Substitutions in a minibinder against the SbsA Ig-like domain-containing protein from Thermanaerothrix

Target sequence: MLRYHPLQPDPDALPPSQVRFKSVKVEPWPEGRKVRVLMDITPFQQPPNIEVTITDLEGHEITSAHIIENVDYRLVITLHLRKIVPQTQYRLIVRMIYPDVGAVDEQSLIFELLPPPEA

Starting binder sequence: GSNEVYISLRPGFRVIVPIDEEKRLVFHKDKPYTEDGPIDLSPEDYKKLMKKLEKTAKELGLELVIV

A model of the two together, with the target as the first chain:
Amino acid sequence: MLRYHPLQPDPDALPPSQVRFKSVKVEPWPEGRKVRVLMDITPFQQPPNIEVTITDLEGHEITSAHIIENVDYRLVITLHLRKIVPQTQYRLIVRMIYPDVGAVDEQSLIFELLPPPEA
Amino acid sequence: GSNEVYISLRPGFRVIVPIDEEKRLVFHKDKPYTEDGPIDLSPEDYKKLMKKLEKTAKELGLELVIV
């Protein structure tokens, strides 16, 4: 199954405490100052909230997205880094959250997005 | 930076609602926005979206503002 369906339970679906990111990838797109975040998630019995944050390497938040009650086992979102800054390296942090439990998984990685060429 | 909530109405279809610097979840009812730009929502989708936005604002400790 590629997604959560409340009336057709996946036999491999996991309870909230066991849901994890199976993989997290970033595909930078420098010309548009955007990145695609690709997340593979274990099958789940309840849709989680997904928190996606991009920071600089000192931990200052640049952008964030809160995906509410995500139903996709393969989640793809596009984040825009609209602020022009001199740095090229960024940290992605993704969290798997159930409001009644808290964060049940967290992963991070460093990625690069080159600044636009000077005019 | 930007801070946004993505509300899933169905697989692959998410409405984006910004969180401002005053911790308000700001929904523009006449111009709903998706990853592919602005869109018109059916009355049924508006009802579902508003229910999810109210729940989300409570869960995240945000004030819901409709403009």

All structures and outcomes were obtained by computation, and none was measured experimentally.

(1) S8M/I19N changed binder S8, on the first strand, which grazed target I68, E69 and V71, and binder I19, on the second, which grazed target H66. According to the model, the pair likely diminished binding greatly, and the starting design remained the current lead. The variant could not be placed reliably on the target, so no contacts were available to explain the loss.

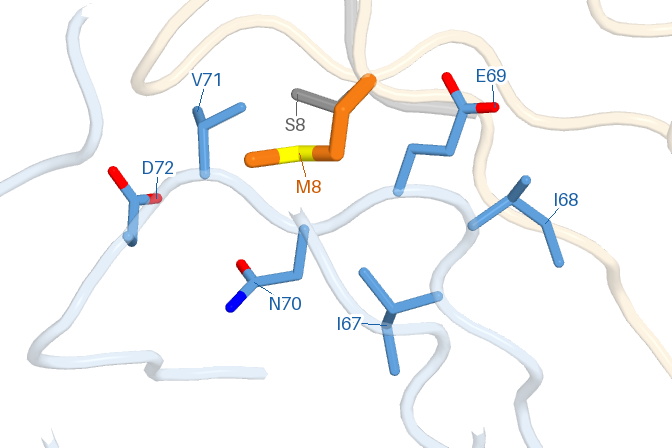
S8M beside target residues I67 to D72, with the old side chain in gray, the new one in orange and the target in blue. Throughout, dashed lines are the polar contacts of just the one model drawn; the text goes by what most predictions agree on, which may be fewer bonds.

(2) E4Q/K52P changed a strand residue whose backbone paired with target S64 and H66, and a helix residue salt-bridged to target E69. As a result, predicted affinity was lost, and the variant was dropped. Binder Q4 kept the pairing and L60 gained packing against target H66, but P52 made no lasting contact. Losing the salt bridge, or straining the helix with proline, may have been responsible.

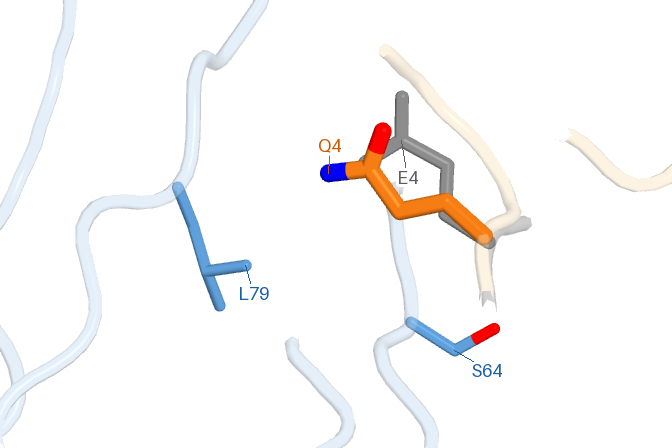
E4Q with target S64 and L79.

(3) In E4L/I7F/R14Y, the old E4 paired with target S64 and H66, and binder I7 rested on target I68. Binder R14, on the second strand, formed a salt bridge with target D72 and a hydrogen bond to the V76 backbone. With these substitutions, the binder was predicted to grip the target better and became the current lead. L4 and F7 kept their predecessors' contacts, while Y14 lay against target I67 and L75 and hydrogen-bonded to N70 and D72. Binder Y6 gained packing on target I77 and binder E35 bonded to the target T78 backbone, although binder N3 lost its bond to target H66. Tyrosine plausibly suited a hydrophobic patch with a polar rim, but this variant did not isolate its contribution.

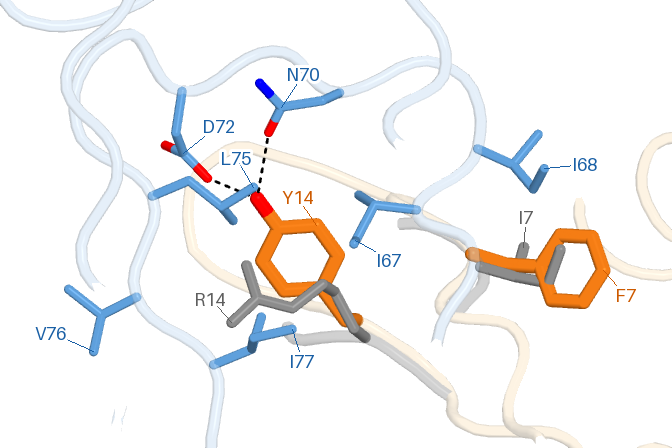
R14Y and I7F with target residues including I67, I68, N70, D72 and L75.

(4) N3H/L60M changed a strand residue hydrogen-bonded to target S64 and a helix residue that just reached target H66. The variant's modelled affinity was higher than that of the current lead, which it replaced. H3 hydrogen-bonded to target E61, and M60 settled against target H66, while binder E59 lost its packing on target P99. Either the new polar contact or methionine's longer reach could have helped.

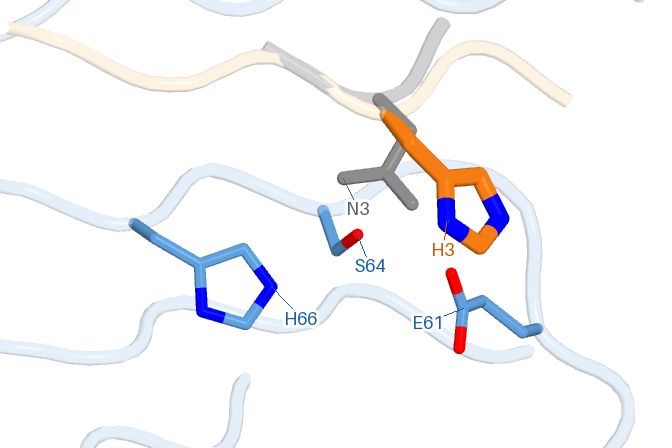
N3H with target E61, S64 and H66.

(5) E35A/E59F replaced a loop glutamate bonded to the target T78 backbone and a helix glutamate that brushed target P99. The model indicated that binding was likely much diminished, and neither substitution was kept. F59 packed against target P99, but A35 had no stable contact. The lost loop contact may have outweighed the new packing, although harm from F59 could not be excluded.

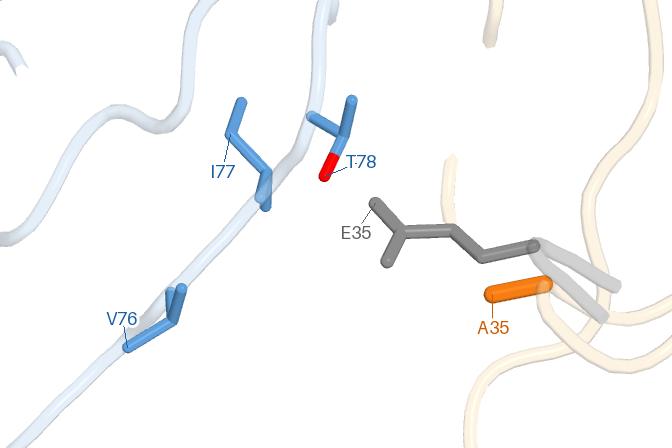
E35A with target V76, I77 and T78.

(6) S2N/R10Y altered both ends of the first strand. Binder S2 bonded to target T63 through backbone and side chain and paired with target S64, while binder R10 skimmed target V71. Predicted affinity fell as a result, and the current lead stood. N2 kept only the backbone bonds, Y10 remained peripheral, and binder S8 gained backbone pairing with target I68. These small shifts did not clearly explain the decline.

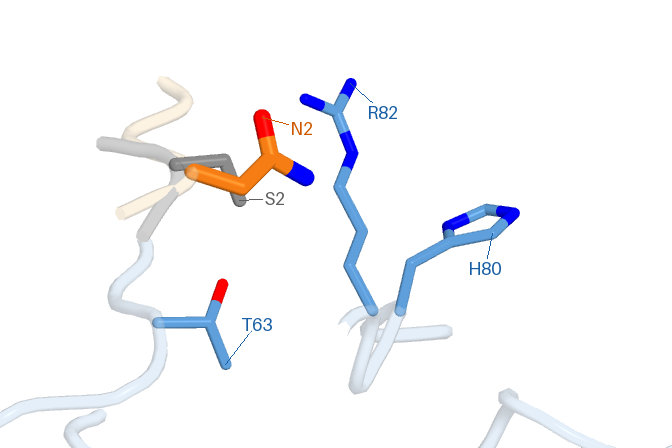
S2N with target T63, H80 and R82.

(7) S2N/E44K again replaced the serine bonded to target T63 and S64, along with a helix residue that had no regular target contact. This binder was expected to grip about as well as the current lead and was not adopted. N2 again lacked the side-chain bond to target T63, and K44 stayed unengaged. That bond therefore seemed dispensable, making R10Y the likelier cause of the preceding loss.

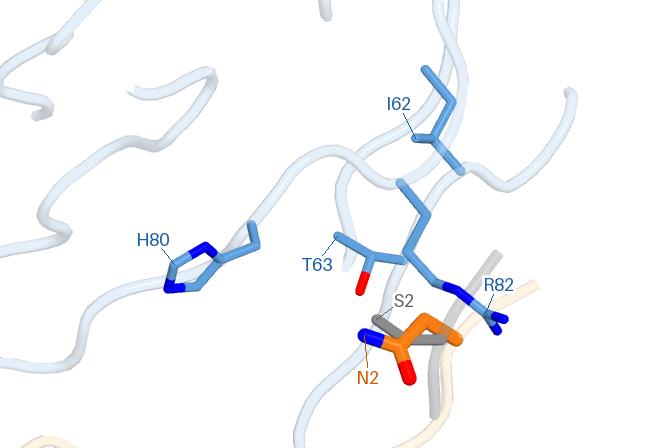
S2N with target I62, T63, H80 and R82.

(8) G1K/E35S changed the terminal glycine, in slight contact with target I62, and the glutamate bonded to the target T78 backbone. Computed affinity worsened sharply, and the variant was set aside. K1 only grazed target E61 and I62, and S35 made no persistent contact. As in variant 5, a short side chain at binder position 35 probably could not reach the target, though K1 may also have contributed.

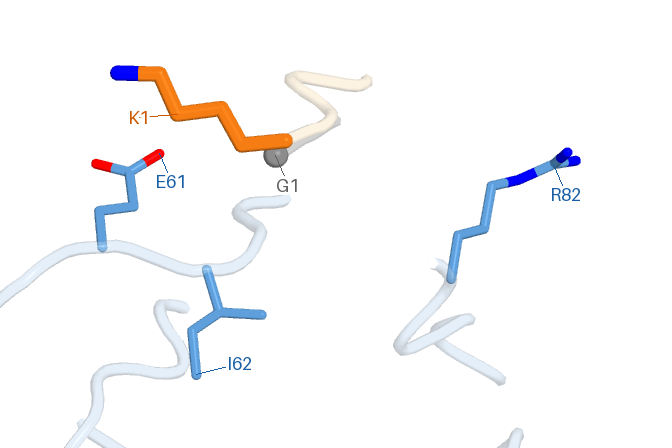
G1K with target E61, I62 and R82.

(9) L4I/S8D/E35W changed residues that, respectively, paired with target S64 and H66, lightly touched target I68 to V71, and bonded to the target T78 backbone. In the model, this rendered the binder far less sticky, and it was discarded. I4 added packing on target A65, and W35 kept the hydrogen bond while lying against target T78 and H80. However, D8 sat near the like-charged target D72, and binder P11, G12 and Y14 lost contacts with target V71, D72 and N70, respectively. Charge repulsion may have loosened this end of the interface.

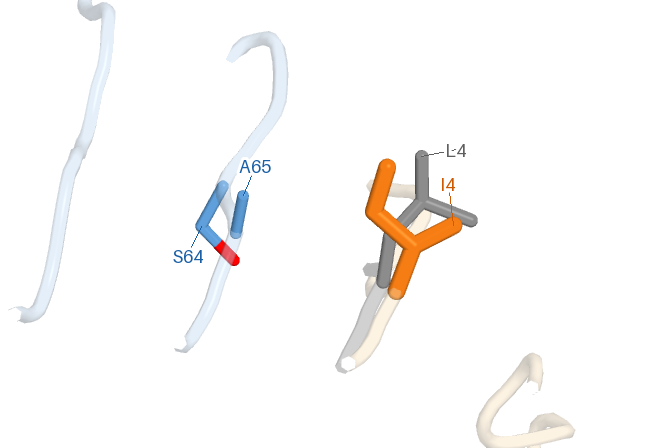
L4I with target S64 and A65.

(10) S8Y/Y14N/E35L replaced the serine beside target I68 to V71, the tyrosine on target I67, L75, N70 and D72, and the glutamate bonded to target T78. Predicted affinity was far lower than that of the current lead, which was retained. Y8 engaged target N70, V71 and D72, but N14 made no lasting contact and L35 scarcely reached target T78. Binder Y6 also lost its packing on target I77. The new ring apparently could not compensate for these losses.

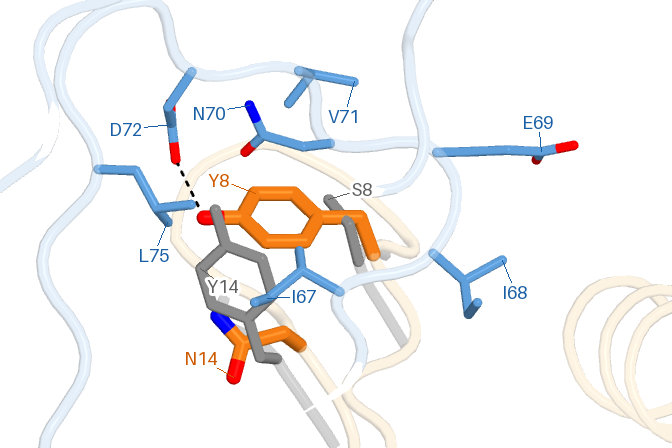
S8Y and Y14N with target I67 to D72 and L75.

(11) G1S/E22K changed the glycine that brushed target I62 and a loop residue with no stable target contact. By the model's account, the pair likely enhanced binding, and this variant became the current lead. S1 packed against target I62, and binder E35 gained a further hydrogen bond to target T78. Closer terminal packing was a plausible cause, but an indirect charge effect of K22, which remained out of contact, was also possible.

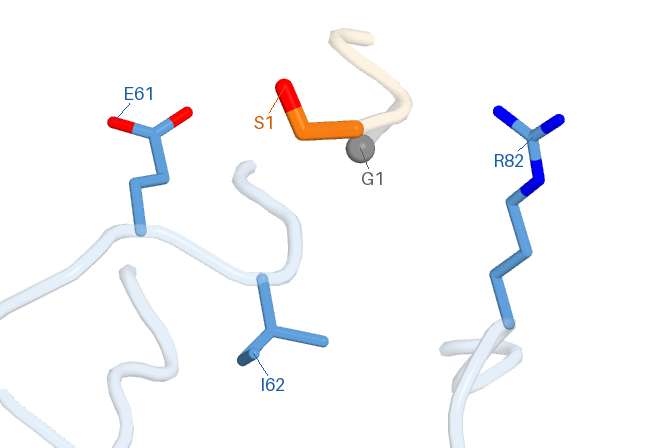
G1S with target E61, I62 and R82.

(12) S2G/S8A removed the hydroxyls of two serines, one bonded to target T63 and the other bordering target I68 to V71. Predicted affinity was essentially neither gained nor lost, and the current lead was unchanged. G2 preserved the backbone bonds to target T63 and S64, and A8 touched the target only lightly. Neither hydroxyl appeared essential.

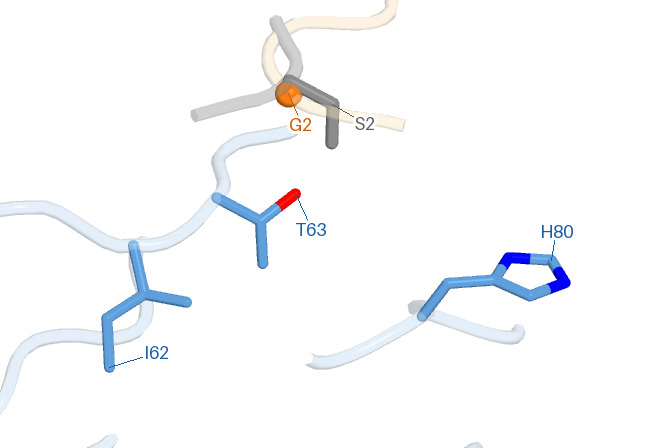
S2G with target I62, T63 and H80.

(13) S2N/Y14R replaced the serine bonded to target T63 and the tyrosine that covered target I67 and L75 and bonded to N70 and D72. This binder was predicted to grip far worse and was not kept. R14 recovered its original bonds to target D72 and V76 but lacked the ring's packing, and binder Y6 and E35 both lost their packing on target I77. Because S2N had been tolerated in variant 7, Y14R was the probable cause.

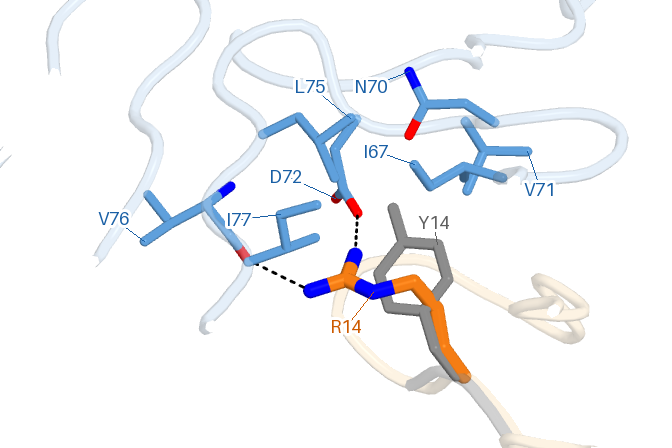
Y14R with target residues including I67, D72, L75, V76 and I77.

(14) F7L/S8T changed adjacent strand residues, the first resting on target I68 and the second skirting target I68 to V71. Computed affinity worsened, and the current lead stood. L7 still met target I68, while T8 bonded to that residue's backbone and packed against target V71. However, binder V5 lost its packing on target I68, and binder E35 lost one bond to target T78. A smaller residue at position 7 or a branched one at position 8 may have shifted the strand's fit.

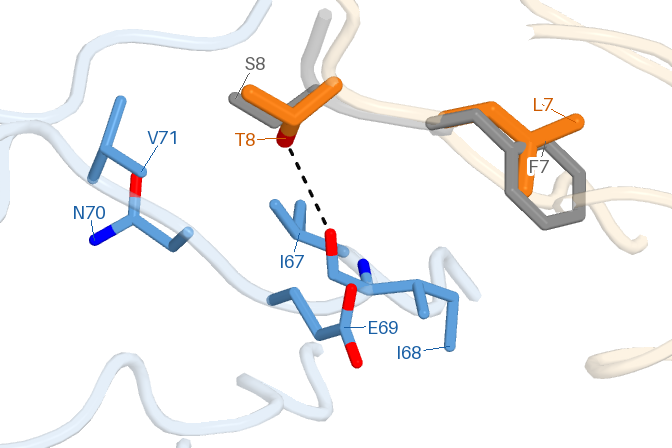
S8T and F7L with target I67 to V71.

(15) Y6Q/Y14M replaced two tyrosines, the first lying on target A65, I67 and I77 and the second on target I67 and L75. The substitutions made the modelled binder much less sticky and were rejected. Q6 kept its backbone pairing but packed only on target I67, and M14 retained only target L75. The hydrogen bonds to target N70, D72 and T78 made by the tyrosines also disappeared. Flexible side chains presumably covered this surface less well than the two rings.

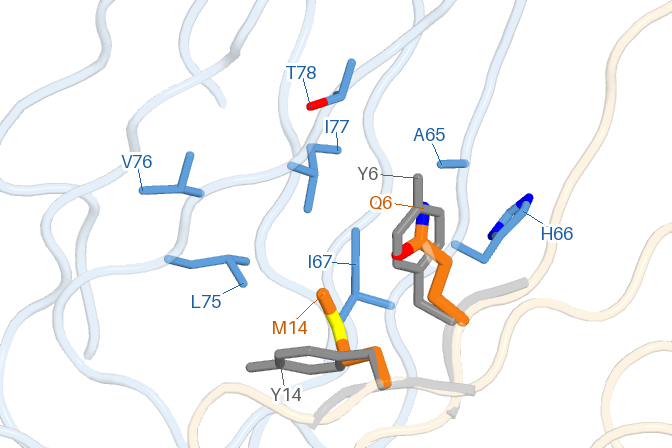
Y6Q and Y14M with target A65 to I67 and L75 to T78.

(16) S8F/T56L/E59V changed the serine near target I68 to V71 and two helix residues, one packed on target I68 and one grazing target P99. Expected affinity was far below that of the current lead, which stayed in place. L56 still contacted target I68, V59 had no regular partner, and F8 lay against target I67, V71 and L75. Binder Y14 lost its contacts with target I67, N70 and D72, suggesting that the new ring competed for its site.

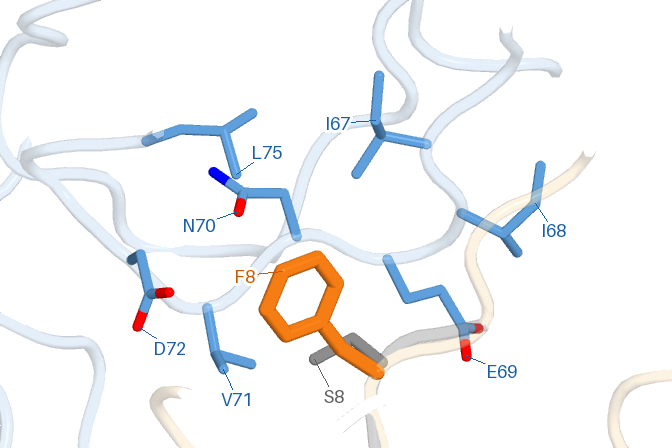
S8F with target I67 to D72 and L75.

(17) Y14R/K23N replaced the tyrosine on target I67, L75, N70 and D72, and a third-strand lysine without lasting target contact. The model pointed to greatly diminished binding, and the variant was dropped. R14 formed only a salt bridge with target D72, N23 stayed unengaged, and binder Y6 and E35 again lost their packing on target I77. As in variant 13, a charge pair seemed a poor exchange for the tyrosine's contacts.

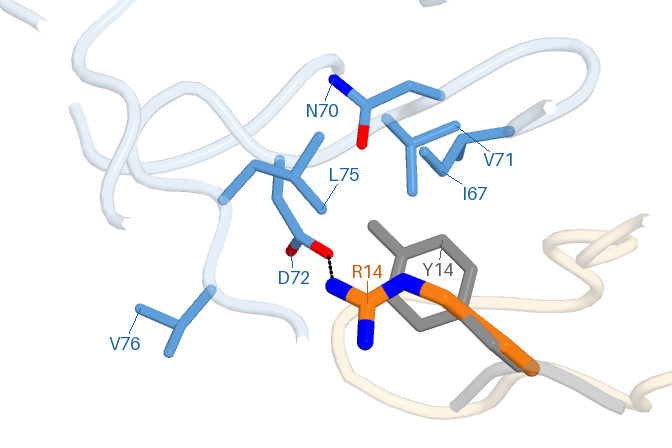
Y14R with target residues including I67, N70, D72 and L75.

(18) Y14D/K55E replaced the same tyrosine and a helix lysine salt-bridged to target E69. Much predicted affinity was lost as a result, and the current lead was retained. D14 hardly reached target I67, and E55 placed a negative charge near target E69. Lost packing and repulsion probably both contributed.

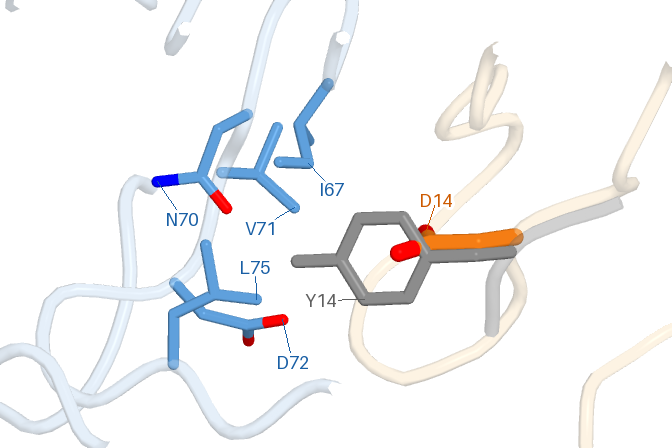
Y14D with target I67, N70, V71, D72 and L75.

The best design overall was variant 11, which carried G1S/N3H/E4L/I7F/R14Y/E22K/L60M and was predicted to bind far better than the starting design. In its confidently modelled interface, binder H3 bonded to target S64 rather than E61.

Final binder sequence: SSHLVYFSLRPGFYVIVPIDEKKRLVFHKDKPYTEDGPIDLSPEDYKKLMKKLEKTAKEMGLELVIV

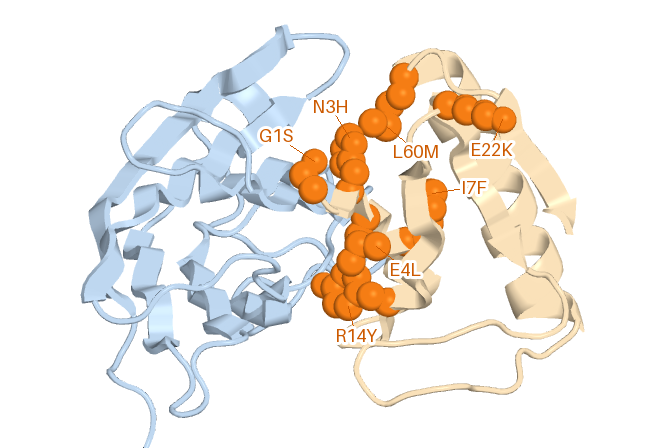
The final complex, with the target in pale blue, the binder in pale orange and side chains that differ from the start as orange spheres.

The predictions favored a binder strand whose backbone, at positions 2, 4 and 6, paired with target S64, H66 and I68. Around it, they favored tyrosines at binder positions 6 and 14, covering target A65, I67, L75 and I77 while offering hydrogen bonds, with the strongest evidence for Y14. Binder V5, F7, T56 and M60 supplied packing around target H66 and I68, and binder S1 met target I62. The preferred charged residues were a glutamate at position 35, reaching target T78, and lysines at 52 and 55, facing target E69.

Binder position 2 tolerated glycine or asparagine, whereas position 8 fared best as serine or alanine. The predictions disfavored variants with larger or acidic residues at position 8, replacement of Y6, Y14 or E35, proline at 52, or negative charge at 55. Because every variant combined substitutions, these preferences for single positions remained inferences.